# Substitutions in a minibinder against a protein adenylyltransferase

The starting design was a 63-residue helical minibinder that sat with its first and third helices against the target, a protein adenylyltransferase or possibly one domain of it. No affinities were measured, and all structures and outcomes here are predictions.

Target sequence: MEKEEILKLIRNLNPQIQDKYNAQIKAIFGSYVRGEETPDSDLDVLVEFNESANLLDLVELSQFLEDEIHINIDVVPIDTVRKEIKKQVMKEAILV

Starting design: SMLLFNIAVLARVMELNPDDPNPSDDKIRKVVYEIEPDILEEPAEETVSIIKEALPKLYKRAQ

On binder helix 1, Leu3 touched target Phe49 and Asn54, Leu4 touched target Asp79 and Thr80, and Ile7 met target Leu58. Binder Asn6 and Leu10, together with Ile50 and Ala54 from helix 3, gathered around target Leu55. Binder Glu53, Lys57, Leu58 and Arg61 followed the target helix from Leu56 to Glu66. All substitutions below were in the binder.

## Trial 1: p.Lys57Leu

Binder Lys57, on helix 3, lay against target Leu56 and Val59 and formed a salt bridge with target Glu60. So, the p.Lys57Leu variant versus the starting design: the variant was predicted to bind tighter, and it became the running best.

The leucine kept only the contact with target Val59. A nonpolar side chain beside that valine was probably worth more than a salt bridge competing with water.

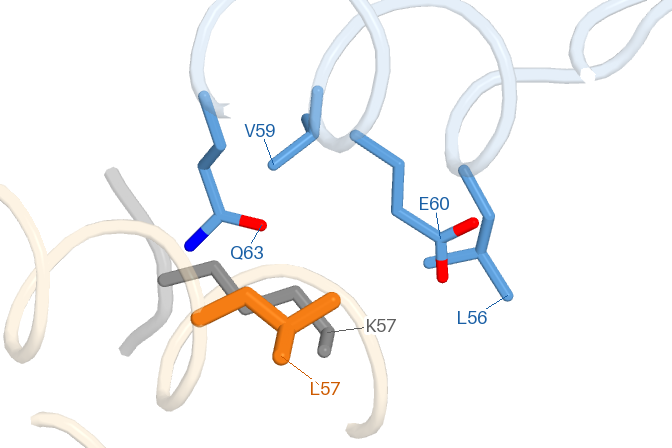
Close-up of p.Lys57Leu, with the old side chain in gray, the new one in orange, and target Leu56, Val59, Glu60 and Gln63 in blue. Throughout, dashed lines are the polar contacts of just the one model drawn; the text counts only contacts that most of the models share.

## Trial 2: p.Leu3Phe

Looked next at p.Leu3Phe, early in helix 1, where the leucine touched target Phe49 and Asn54. Predicted call: reduced binding. Leu3 stayed.

The phenylalanine kept both neighbors and also reached target Leu55, so the contacts alone did not explain the loss. The rigid ring may have fitted less comfortably than leucine.

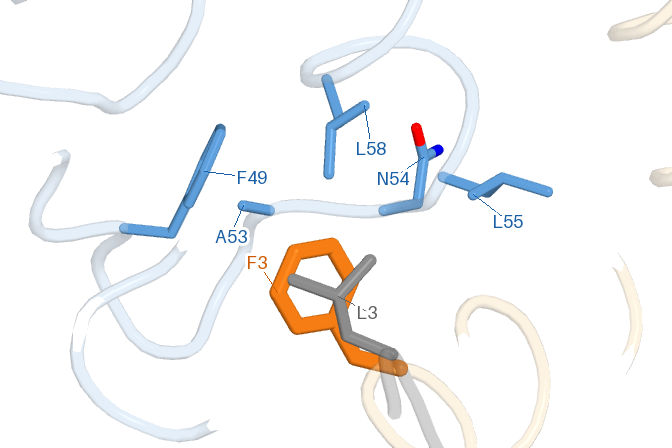
The p.Leu3Phe substitution beside target Phe49, Asn54 and Leu55.

## Trial 3: p.Leu57Arg

Arginine replaced binder Leu57, which rested on target Val59. For predicted binding to the target, p.Leu57Arg was harmful, and the leucine was retained.

The arginine touched target Val59 and restored the salt bridge with target Glu60. Both lysine and arginine had now made that ion pair and trailed leucine, suggesting that it did not repay the cost of holding a charge beside a nonpolar surface.

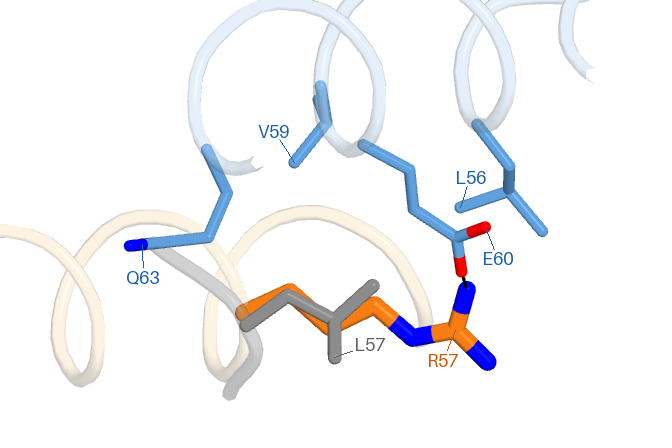
The p.Leu57Arg substitution with target Leu56, Val59, Glu60 and Gln63.

## Trial 4: p.Leu4Glu

Binder Leu4, on helix 1, touched target Thr80 at this stage. As a variant of the running best, p.Leu4Glu was predicted to be about equally effective at binding the target. It was not carried forward.

The glutamate still touched target Thr80. This spot was probably exposed enough for a carboxylate to stay hydrated.

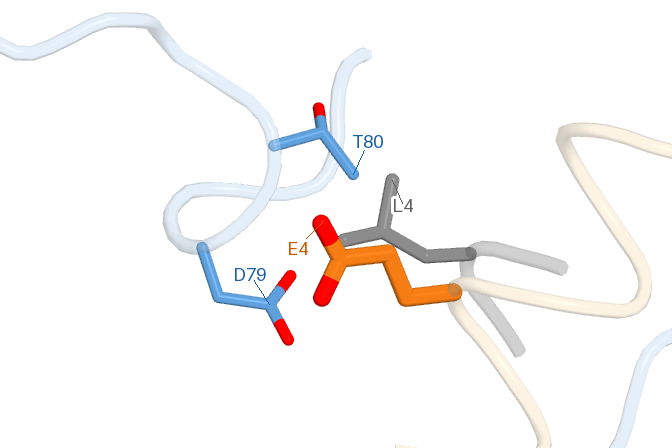
The p.Leu4Glu substitution near target Asp79 and Thr80.

## Trial 5: p.Asn6Tyr

Tyrosine replaced binder Asn6, a small amide on helix 1 that lay against target Leu55. So, the p.Asn6Tyr variant versus the running best: the variant was predicted to bind far more weakly, and it was set aside.

No reliable bound arrangement emerged, so new contacts could not be read. The aromatic ring was plausibly too large for the space beside target Leu55.

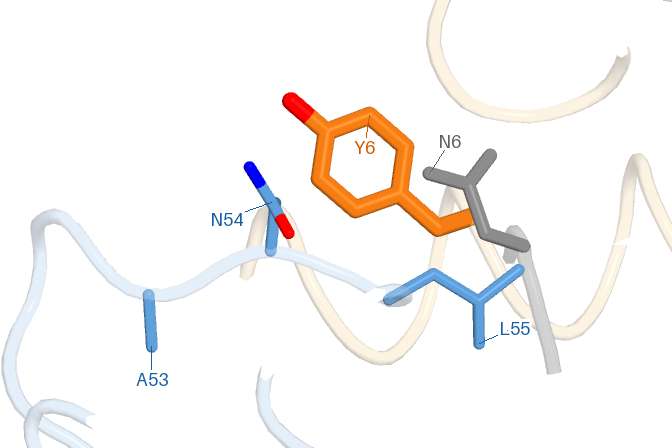
The p.Asn6Tyr substitution with target Ala53, Asn54 and Leu55.

## Trial 6: p.Leu10Lys

Looked at p.Leu10Lys, one turn farther along helix 1, where the leucine also met target Leu55. Predicted call: greatly reduced binding. The running best was unchanged.

The variant could not be placed on the target with confidence. A likely reason was that lysine brought a charge into a leucine-to-leucine contact, where it would have to shed water with little compensation.

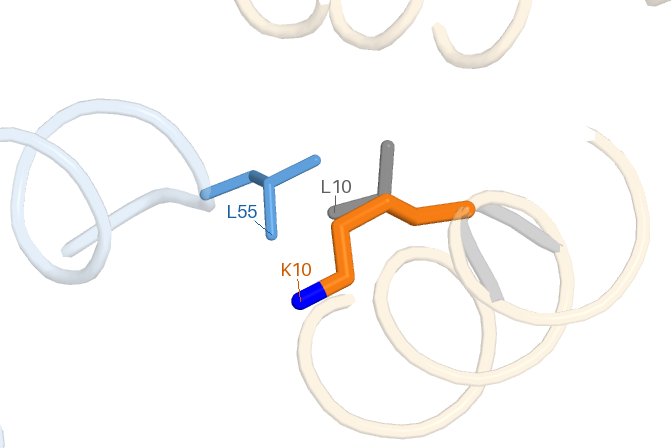
The p.Leu10Lys variant laid onto the earlier design's pose, beside target Leu55.

## Trial 7: p.Leu57Val

A shorter, branched valine replaced binder Leu57 against target Val59. For modelled binding to the target, p.Leu57Val was essentially inconsequential, so Leu57 remained.

The valine preserved the same contact. With leucine and valine level and both basic residues behind, nonpolar character seemed to matter more here than exact size.

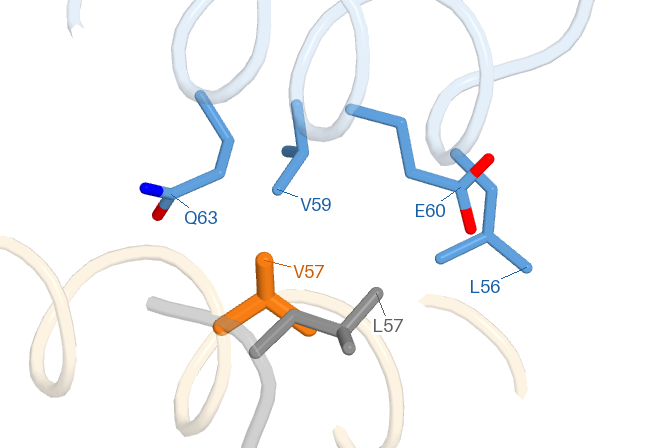
The p.Leu57Val substitution with target Leu56, Val59, Glu60 and Gln63.

## Trial 8: p.Glu53Phe

Binder Glu53, on helix 3, leaned on target Leu56. As a variant of the running best, p.Glu53Phe was predicted to be a much weaker binder of the target, and it was dropped.

The complex was too uncertain for contacts to explain the result. A ring might seem a natural partner for leucine, but it may have crowded the site or favored competing orientations of the binder.

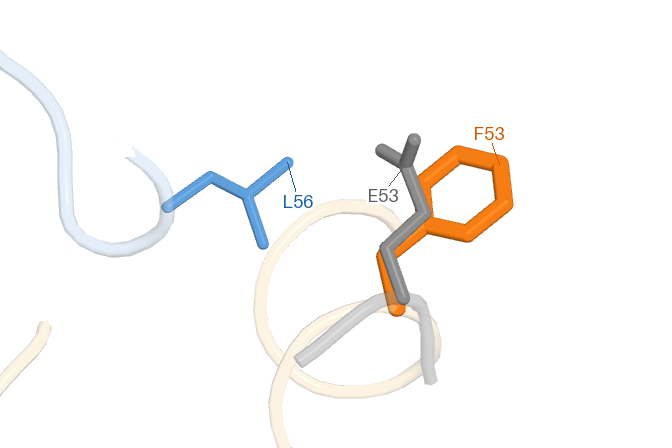
The p.Glu53Phe substitution beside target Leu56.

## Trial 9: p.Asn6Gln

Glutamine lengthened binder Asn6, which touched target Leu55, by one methylene. So, the p.Asn6Gln variant versus the running best: the variant was predicted to bind far tighter. The running best now carried Gln6 and Leu57.

The glutamine still lay against target Leu55 and also formed a hydrogen bond to its backbone. The extra length probably let the amide reach a partner that asparagine could not. Elsewhere, binder Glu53 came close to target Glu60, a pairing of like charges that did not cancel the gain.

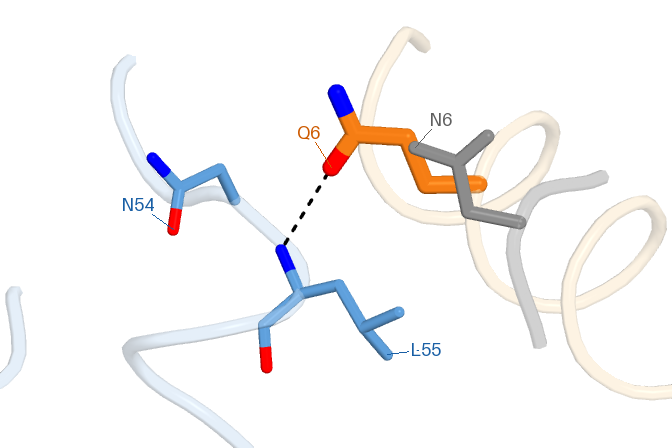
The p.Asn6Gln substitution with target Asn54 and Leu55.

## Trial 10: p.Ser49Gly and p.Leu58Pro

Looked at p.Ser49Gly with p.Leu58Pro, both on helix 3. Binder Ser49 had no consistent target contact, while binder Leu58 rested on target Val59. Predicted call: reduced binding. Neither was kept.

Binder Gly49 stayed off the target, and Pro58 only grazed target Gln63. Binder Arg61 lost its contact with target Gln63 and its salt bridge with target Glu66, although binder Glu53 no longer lay near target Glu60. Glycine and proline both tend to destabilize helices, so either could have loosened this stretch.

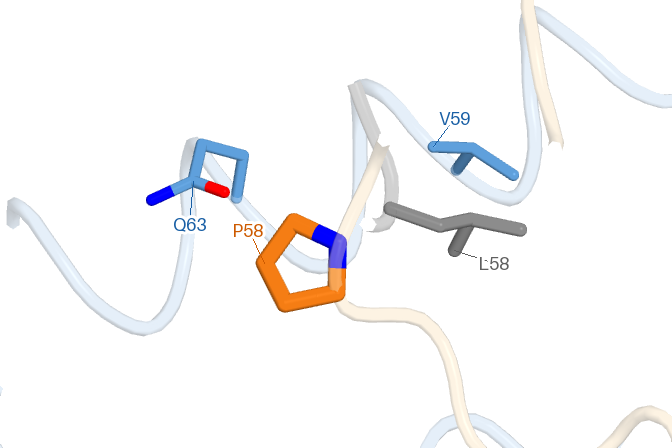
The p.Leu58Pro substitution with target Val59 and Gln63.

## Trial 11: p.Ile50Arg and p.Arg61Pro

On helix 3, binder Ile50 touched target Asn54 and Leu55, while binder Arg61 lay along target Ser62 and Gln63 and formed a salt bridge with target Glu66. For predicted binding to the target, p.Ile50Arg with p.Arg61Pro was very harmful, and the pair was discarded.

The variant had no dependable position on the target. Arginine may have forced bulk and charge against target Leu55, while proline could neither form the salt bridge nor easily fit a helix. Their effects were not separated.

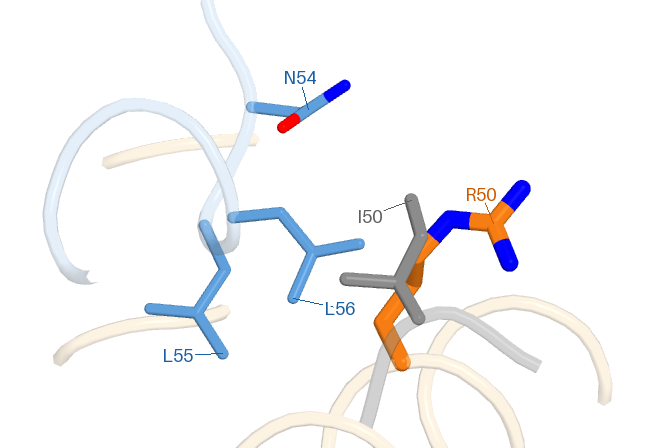
The p.Ile50Arg substitution with target Asn54, Leu55 and Leu56.

## Trial 12: p.Gln6Met

Binder Gln6 touched target Leu55 and hydrogen-bonded to its backbone. As a variant of the running best, p.Gln6Met was computed to be a far weaker binder. Gln6 stayed.

Methionine kept the contact but lacked the hydrogen bond, and binder Glu53 no longer approached target Glu60. Since methionine and glutamine have similar reach, the result pointed to the well-placed amide as the source of glutamine's advantage.

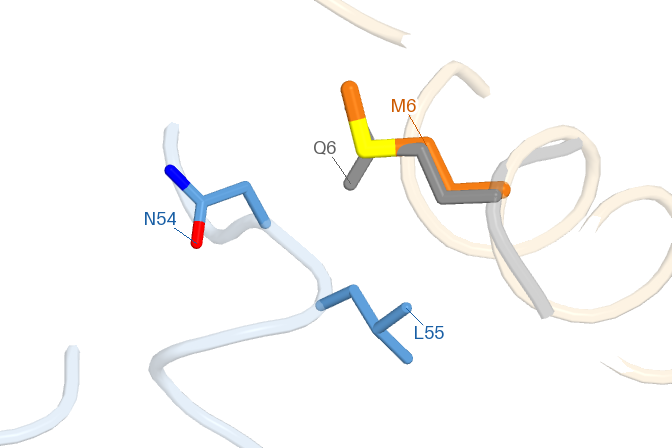
The p.Gln6Met substitution with target Asn54 and Leu55.

## Trial 13: p.Asn17Phe

Binder Asn17 sat in a loop and made no lasting contact with the target. So, the p.Asn17Phe variant versus the running best: they were predicted to bind about the same, and Asn17 was retained.

The phenylalanine found no target partner either, which probably explained why so large a chemical change mattered so little.

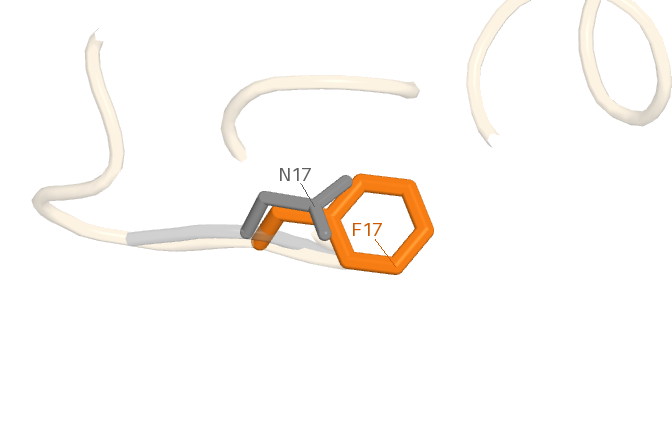
The p.Asn17Phe substitution, with no target residue close enough to draw.

## Trial 14: p.Leu4Lys

Looked at p.Leu4Lys, where the binder leucine now touched target Asp79 and Thr80. Predicted call: no appreciable change in binding. Leu4 remained.

The lysine only brushed those residues and made no salt bridge with the aspartate. Leucine, glutamate and lysine had all performed alike, suggesting that this side chain contributed little.

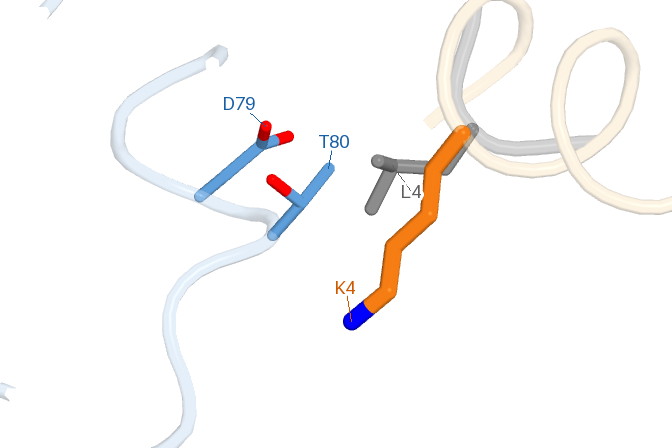
The p.Leu4Lys substitution near target Asp79 and Thr80.

## Trial 15: p.Ile7Glu and p.Glu53Gln

Binder Ile7, on helix 1, met target Leu58, while binder Glu53 touched target Leu56 and lay near target Glu60. For modelled binding to the target, p.Ile7Glu with p.Glu53Gln was harmful. Neither went forward.

Binder Glu7 made only glancing contact with target Leu55, Leu58, Pro77 and Thr80. Binder Gln53 stayed on target Leu56 and removed the like-charge pairing. Meanwhile, binder Leu4 lost target Asp79 and binder Ile50 lost target Asn54. Replacing the isoleucine's nonpolar contact with a charge seemed the likelier cause, but neither substitution was tested alone.

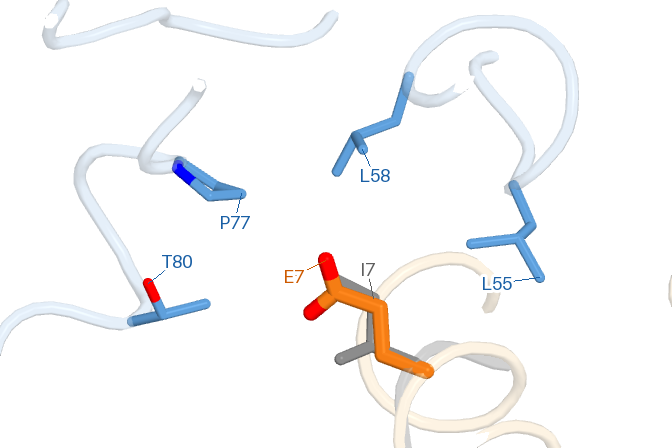
The p.Ile7Glu substitution with target Leu55, Leu58, Pro77 and Thr80.

## Trial 16: p.Met14Arg and p.Pro56Glu

Neither binder Met14, on helix 1, nor binder Pro56, on helix 3, touched the target consistently. As a variant of the running best, p.Met14Arg with p.Pro56Glu was predicted to be a stronger binder, and both substitutions were carried forward.

The new residues also stayed off the target. However, binder Leu57 gained a contact with target Glu60 and a hydrogen bond from its own backbone to target Gln63, and binder Arg61 hydrogen-bonded to the backbone of that glutamine. Removing a proline may have let helix 3 settle more closely, though a contribution from Arg14 could not be excluded.

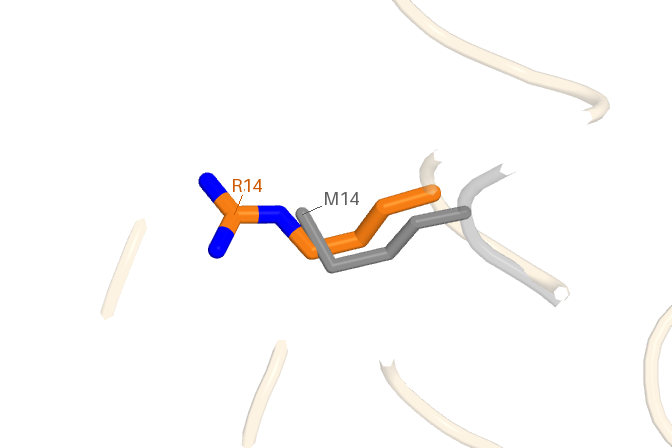
The p.Met14Arg substitution, with no target residue near enough to show.

## Trial 17: p.Ile50Leu and p.Ala54Met

On helix 3, binder Ile50 touched target Leu55 and Leu56, and binder Ala54 sat against target Leu55. So, p.Ile50Leu with p.Ala54Met versus the running best: the variant was predicted to bind far more weakly, and it was not kept.

Binder Met54 spread over target Leu55, Leu56 and Val59, while Leu50 scarcely reached target Leu55. Binder Leu3 gained target Leu55, but binder Ile7, Glu53 and Leu57 lost target Leu58, Leu56 and Val59, respectively. Methionine may have wedged the surfaces apart, although the altered branching at binder position 50 could also have mattered.

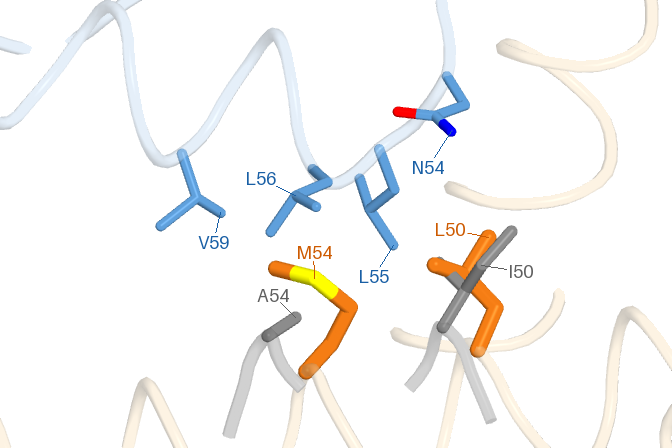
The p.Ala54Met and p.Ile50Leu substitutions with target Asn54, Leu55, Leu56 and Val59.

## The final design

The overall best was the design from trial 16, carrying p.Asn6Gln, p.Met14Arg, p.Pro56Glu and p.Lys57Leu. It was predicted to bind far better than the start, and its interface was modelled with confidence.

Final sequence: SMLLFQIAVLARVRELNPDDPNPSDDKIRKVVYEIEPDILEEPAEETVSIIKEALELLYKRAQ

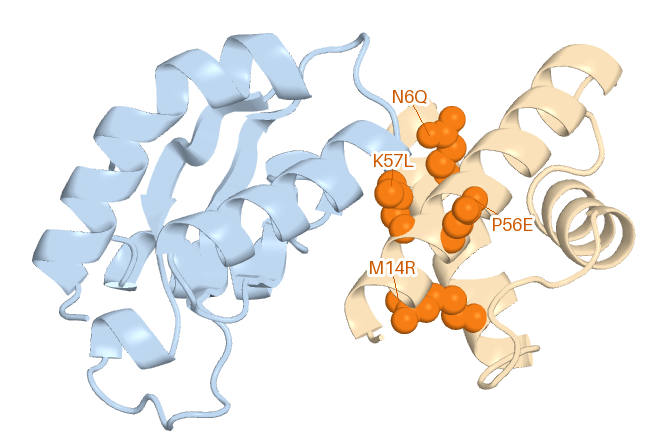
The whole final complex, with the target in pale blue, the binder in pale orange, and side chains that differ from the start as orange spheres.

## What this target wants from a binder

The predictions favored a close nonpolar fit around target Leu55, Leu56, Leu58 and Val59, supplied by binder Ile7, Leu10, Ile50, a small Ala54 and Leu58. Of these, only Leu10 was tested alone. Beside that patch, they strongly favored glutamine at binder position 6, whose amide reached the backbone of target Leu55. At binder position 57, leucine or valine was preferred to a basic residue paired with target Glu60.

Around this core, the favored binder kept leucine at position 3, glutamate at 53 and arginine at 61, which ended in salt bridges with target Glu66 and Asp67. Binder positions 4 and 17 tolerated what was tried, and binder Arg14 with Glu56 appeared to help indirectly.

The predictions argued against aromatic rings at binder positions 3, 6 and 53 and against lysine at 10. Less certainly, because the substitutions came in pairs, they also disfavored charge at binder positions 7 and 50, bulk at 54, and helix-breaking residues in helix 3.